# Designing a minibinder against an Acidobacteriota CBS domain-containing protein

The target is a CBS domain-containing protein from an Acidobacteriota bacterium.

Target sequence: MMDPASAAGGPAMRTPVSELMTRDVAVVTTDTEIHELERLFLEKKIHGTPVVDTDGRLVGVISQTDLLAWHFNNGIDGSGFYEAPEMPDPEGVRNLRVSDIRTATVGEVMTPLVHAIRETATAGEAAERMLRHRIHRLIVVDENLRVRGIVSAMDLLRLLPGVTVERRR

Starting binder: MTARELFAALLKLLIESDEGSYRVRKSNGYGYLTKEDLRRLQKAFETDDDDETIVNVVKEIMQ

All structures and binding effects here are computed rather than measured.

## L11->A and R25->E

Problem: Binder L11 rests on target L157, and binder R25 lies against the like-charged target R158. Rate L11->A with R25->E as positive, negative, or null for predicted affinity.

Solution: Null, most likely. A11 loses its contact, and E25 only grazes the target. A loss and a gain may cancel, or neither may matter. The starting binder remains the template.

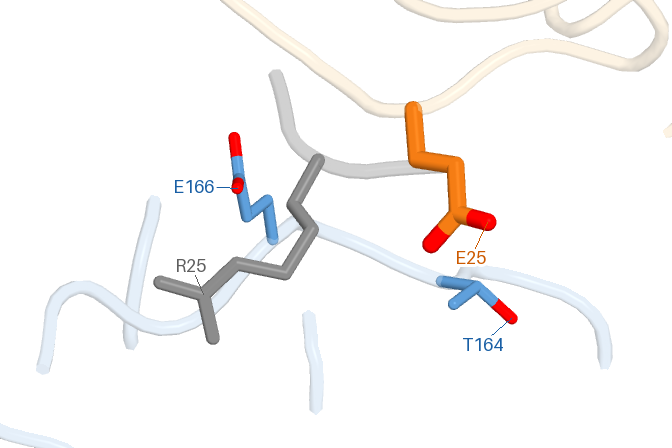
R25->E near target T164 and E166, designs superimposed, with the old side chain gray, the new orange and target residues blue. Here and below, any dashes link polar atoms that lie close in one sampled model; a bond that most other predictions lack is treated as absent in the text.

## R4->N, E36->D and V58->Y

Problem: Binder R4 and E36 make no lasting contact, while V58, in helix 3, brushes target L160, P161 and V163. Are R4->N, E36->D and V58->Y together harmful or helpful?

Solution: Helpful, the prediction says, and this variant becomes the template. Y58 packs against target L160 and V163, while N4 and D36 stay uninvolved. The larger ring plausibly reaches this nonpolar patch better, though its effect isn't isolated.

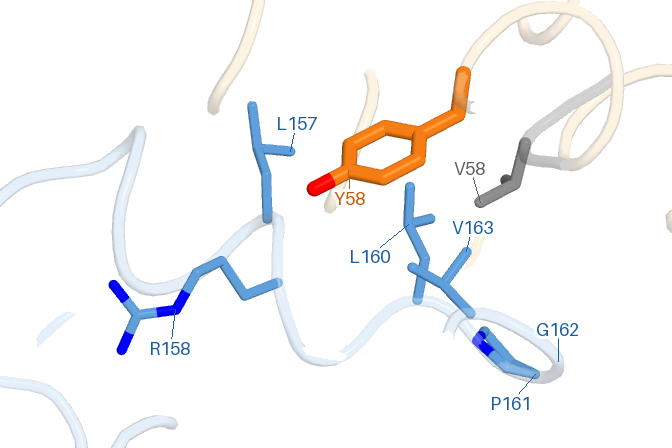
V58->Y beside target L160, P161 and V163.

## L6->I

Problem: Binder L6, in helix 1, touches target A8, M13 and A127. Does L6->I hurt binding?

Solution: No, it is predicted to help, and the template adopts it. I6 keeps only target A8 and M13, but binder L10 gains target M130 and binder Y58 gains target L157. The branched side chain may seat the binder differently.

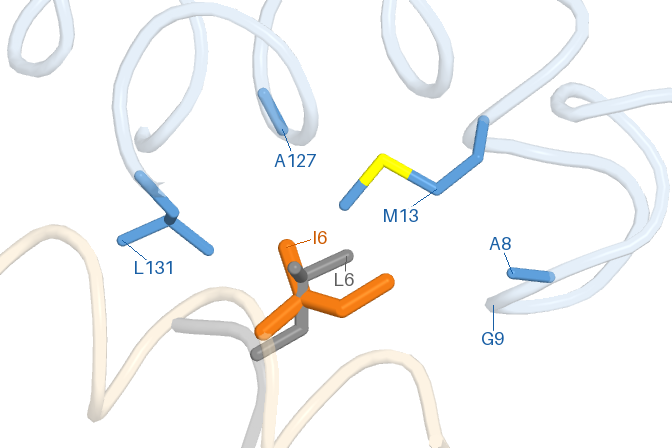
L6->I near target A8, M13 and A127.

## L13->F

Problem: Binder L13, in helix 1, nestles against target M130, L131 and R134. How's predicted binding affected by L13->F?

Solution: Very negatively. F13 meets target R134, I135 and H136 instead, and binder E19 loses its salt bridge to target R137. The ring probably fits poorly here. The template stays.

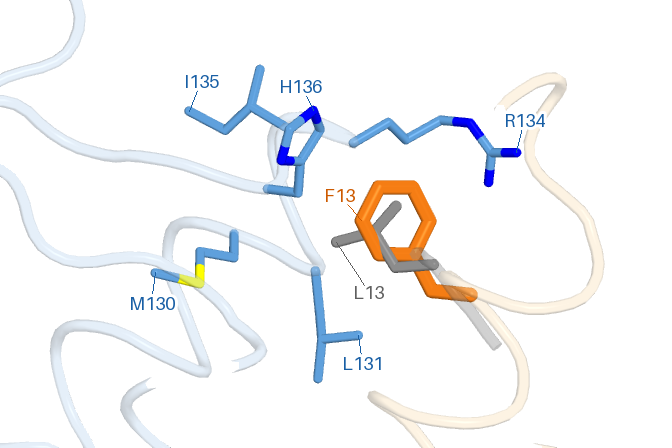
L13->F among target M130, L131 and R134 to H136.

## M1->K, L14->I and E19->D

Problem: Binder M1 shares a backbone hydrogen bond with target G9, and L14 contacts target H136, A153 and M154. Binder E19 touches target H136 and pairs with R137. How would M1->K, L14->I and E19->D change the interaction?

Solution: They are expected to weaken it greatly, so the template stands. K1 merely skims the target, I14 loses target H136, and D19 disengages, perhaps too short for the salt bridge. Any of these could be responsible.

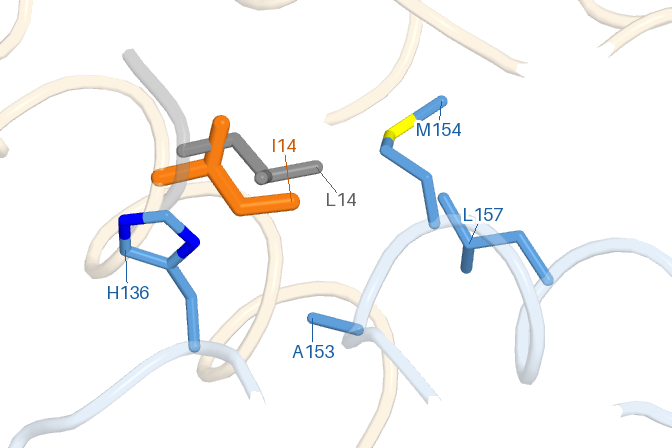
L14->I beside target H136, A153 and M154.

## F7->I, A9->Y and L13->P

Problem: In helix 1, F7 covers target M13, L157, L159 and L160, A9 touches target L131, and L13 meets target M130, L131 and R134. What happens to binding with F7->I, A9->Y and L13->P?

Solution: Predicted binding plummets, and the binder cannot be placed reliably. Proline may disrupt the helix, tyrosine may crowd it, and isoleucine may leave a gap. None is kept.

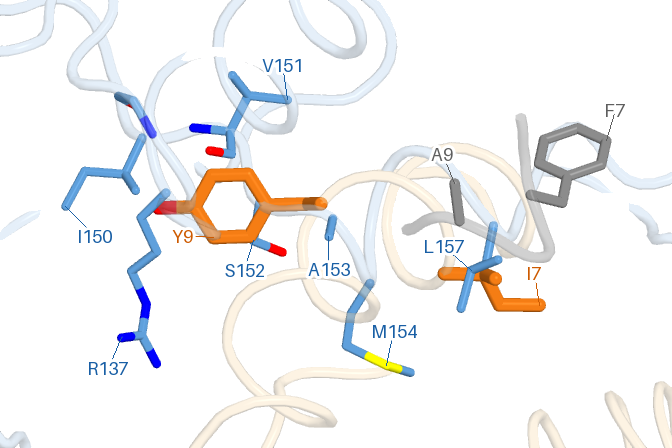
F7->I and A9->Y, superimposed on the template's pose, near target A153, M154 and L157.

## L11->A and L13->I

Problem: Binder L11 now only grazes target L157, while L13 sits on target M130, L131 and R134. Rate L11->A with L13->I as positive, negative, or null for predicted affinity.

Solution: Strongly negative, most likely, and both are dropped. A11 touches nothing steadily, and I13 trades target M130 for I135 and H136. L11->A was tolerated earlier, suggesting isoleucine or the combination is at fault.

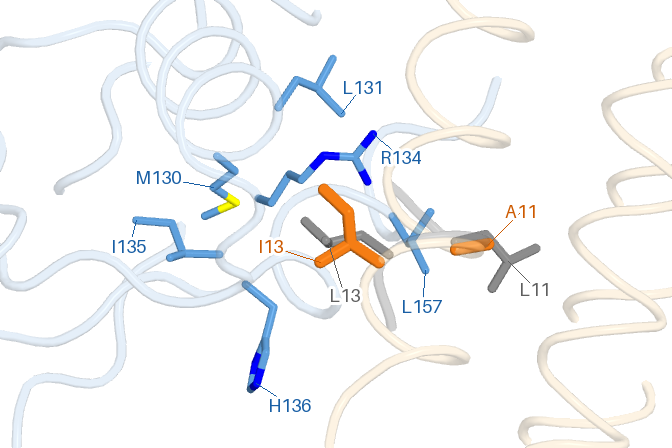
L13->I and L11->A near target L131, R134 and L157.

## Y22->F, R23->P and Y58->F

Problem: In strand 1, Y22 contacts target H136 and M154, and R23 brushes target K44 and K45. Binder Y58 lies on target L157, L160 and V163. Are Y22->F, R23->P and Y58->F harmful or helpful?

Solution: Harmful, by prediction, leaving the template unchanged. F22 and P23 lose contact, and F58 gives up target L157. Proline may distort the strand, though the missing hydroxyls could also matter.

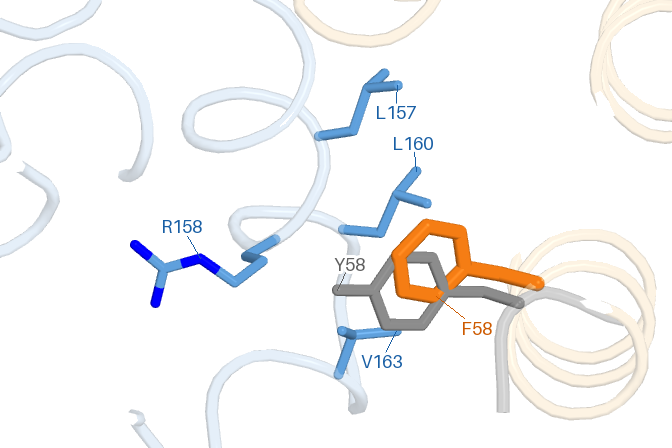
Y58->F beside target L157, L160 and V163.

## L13->I and L38->P

Problem: Binder L13 touches target M130, L131 and R134, while L38, in helix 2, just reaches target M154. Do L13->I and L38->P hurt binding?

Solution: No, predicted binding is essentially unchanged, as is the template. P38 makes no contact, and I13 sits as it did alongside L11->A. This time binder L11 packs against target L157, which might compensate, but the contacts don't fully explain the tolerance.

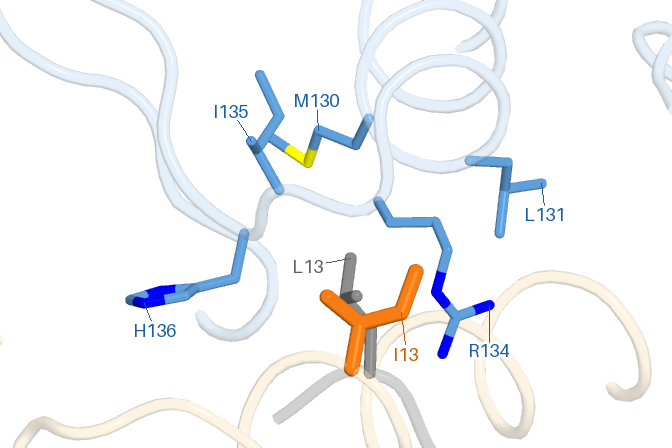
L13->I near target M130, L131 and I135.

## L13->Q, E19->K and R23->F

Problem: Binder L13 rests on target M130, L131 and R134. Binder E19 pairs with target R137, and R23 skims target K44 and K45. How's predicted binding affected by L13->Q, E19->K and R23->F?

Solution: Very negatively, so the template holds. Q13 hydrogen-bonds to the backbone of target M130 and I135, and F23 finds target I46 and H47, but K19 loses the salt bridge. The gains seemingly cannot offset charge reversal and lost nonpolar packing.

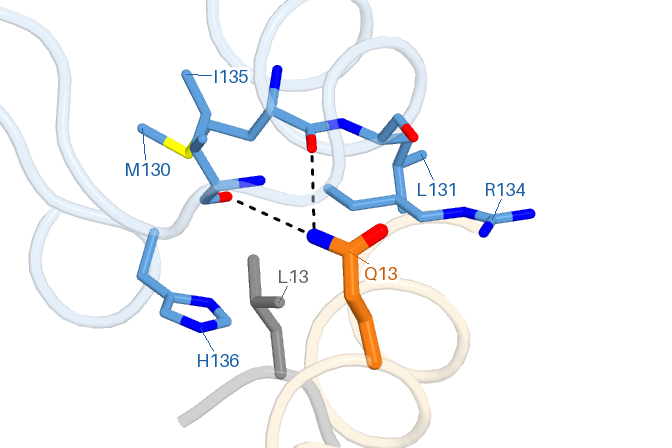
L13->Q beside target M130, R134 and I135.

## L13->T

Problem: Binder L13 offers a nonpolar surface to target M130, L131 and R134. How would L13->T alone change the interaction?

Solution: It is predicted to weaken it sharply and is discarded. T13 touches only target R134 and I135. Smaller and more polar, threonine probably leaves M130 and L131 poorly covered.

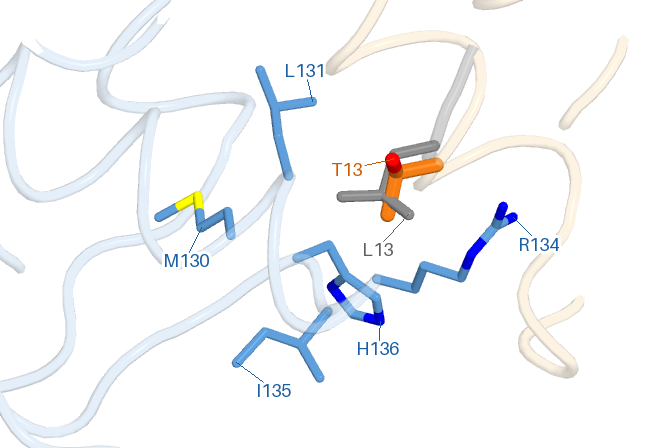
L13->T near target M130, L131, R134 and I135.

## A3->T and R25->L

Problem: Binder A3, in helix 1, touches target G9, and R25 now lies against the like-charged target R168. What happens to binding with A3->T and R25->L?

Solution: Predicted binding goes up, making this the template. T3 hydrogen-bonds to the backbone of target G9 and packs against M13 and V163. L25 makes no contact but removes a likely repulsion. Either change could account for the gain.

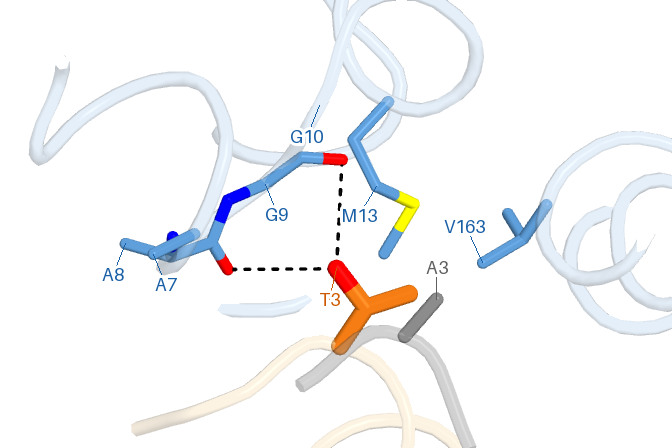
A3->T beside target G9, M13 and V163.

## T2->M, F7->L and L10->Y

Problem: Binder T2 has no stable partner. Binder F7 spans target M13, L157, L159, L160 and V163, and L10 sits among target A127, M130, L131, A153 and L156. Rate T2->M, F7->L and L10->Y together for predicted affinity.

Solution: Strongly negative, most likely, with no dependable pose. Tyrosine may overfill one nonpolar pocket while leucine underfills the other. The template remains.

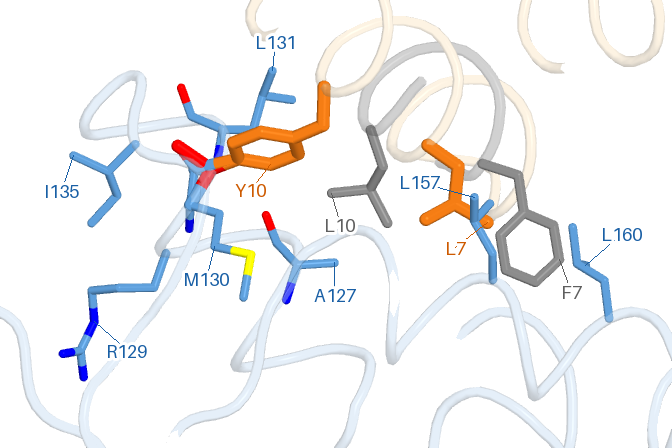
L10->Y and F7->L near target M130, L131, L157 and L160.

## A9->D

Problem: Binder A9 lies against target L131. Is A9->D harmful or helpful?

Solution: Very harmful, the modelling suggests, and it is not kept. D9 still touches target L131, but the binder shifts. A charge pressed against leucine probably pays for shedding water without gaining a partner.

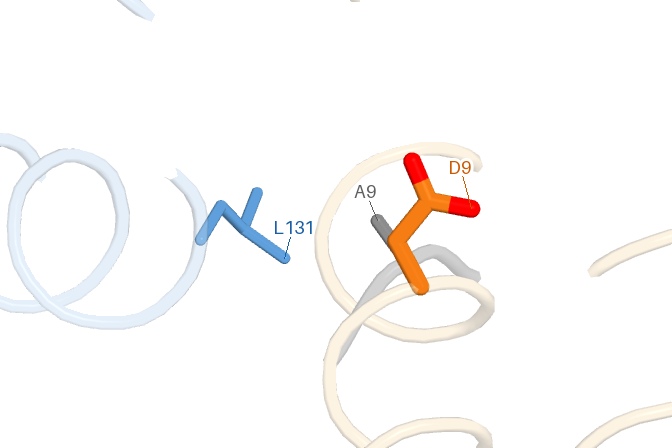
A9->D beside target L131.

## L14->I, E16->D and E19->D

Problem: Binder L14 touches target H136, A153 and M154, while E16 and E19 form salt bridges with target R134 and R137, respectively. Do L14->I, E16->D and E19->D hurt binding?

Solution: Yes, they hurt predicted binding badly, so the template stays. I14 retains its partners, but both bridges vanish and the pose moves. The aspartates may be too short, though isoleucine could contribute.

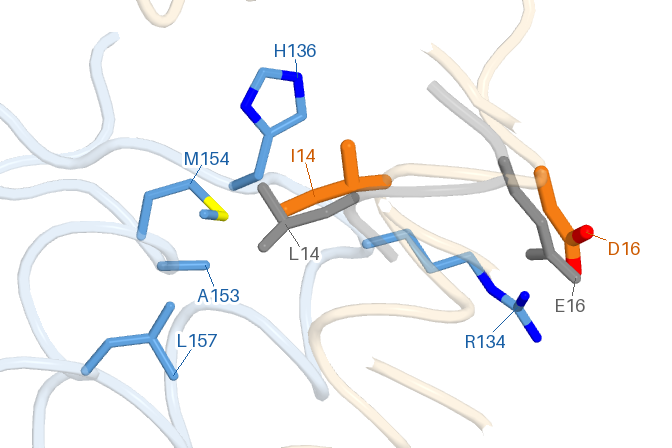
L14->I and E16->D near target R134, H136 and M154.

## Y22->F

Problem: Binder Y22 rests on target M154. How's predicted binding affected by Y22->F?

Solution: It isn't, really, and the template keeps tyrosine. F22 still meets target M154, so the hydroxyl seems dispensable. That points tentatively to R23->P or Y58->F for the earlier setback.

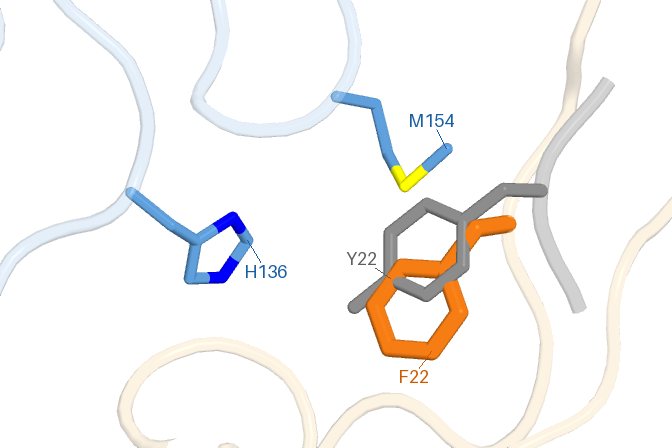
Y22->F beside target H136 and M154.

## T2->V, L14->I and L38->W

Problem: Binder T2 lacks steady contacts, L14 touches target H136, A153 and M154, and L38 also meets target M154. How would T2->V, L14->I and L38->W change the interaction?

Solution: They are expected to weaken it severely, and no trustworthy pose emerges. Tryptophan may crowd the site, and L14->I is suspect again, though never tested alone. The template holds.

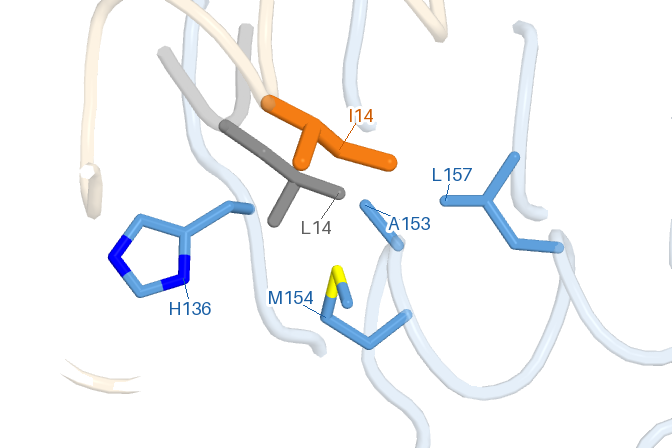
L14->I near target H136, A153, M154 and L157.

## E16->D, V24->M and D51->E

Problem: Binder E16 pairs with target R134, V24 in strand 1 touches target M154, and D51 in helix 3 pairs with target R167. What happens to binding with E16->D, V24->M and D51->E?

Solution: Predicted binding drops steeply, and none is kept. The binder shifts and both salt bridges break, with M24 meeting target R137 and E51 meeting target P161. Preserving charge is apparently insufficient when side-chain lengths change.

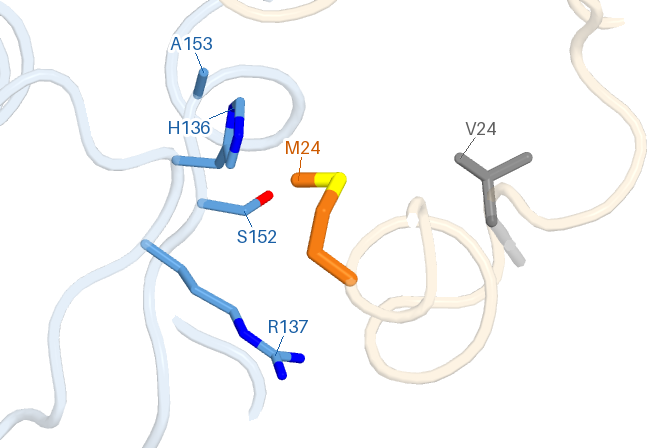
V24->M near target H136 and R137, designs superimposed.

## What the predictions favor

The best design carries A3->T, R4->N, L6->I, R25->L, E36->D and V58->Y, and is predicted to bind far better than the start.

Final binder: MTTNEIFAALLKLLIESDEGSYRVLKSNGYGYLTKDDLRRLQKAFETDDDDETIVNVYKEIMQ

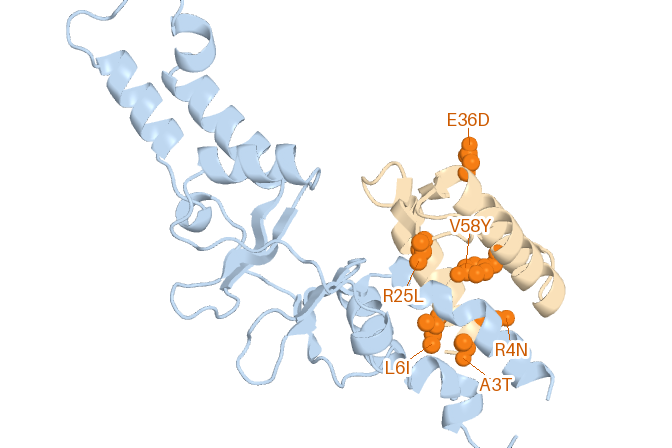
The final complex, with target pale blue, binder pale orange and changed side chains as orange spheres.

The predictions favor a nonpolar helix 1 face, with I6, F7, L10, L13 and L14 fitted against target M13, M130, L131 and A153 to L160, and a small, uncharged residue at binder position 9. Binder T3 adds a hydrogen bond, Y58 covers target L157, L160 and P161, and either tyrosine or phenylalanine at 22 suits target M154. Binder E16, E19 and D51 supply acids that reach target R134, R137 and R167.

The predictions disfavor aspartate at binder position 9 and phenylalanine or threonine at 13. On evidence from combined changes, they also discourage replacing binder F7, L10 or L14, shortening or reversing the glutamates, and retaining arginine at 25.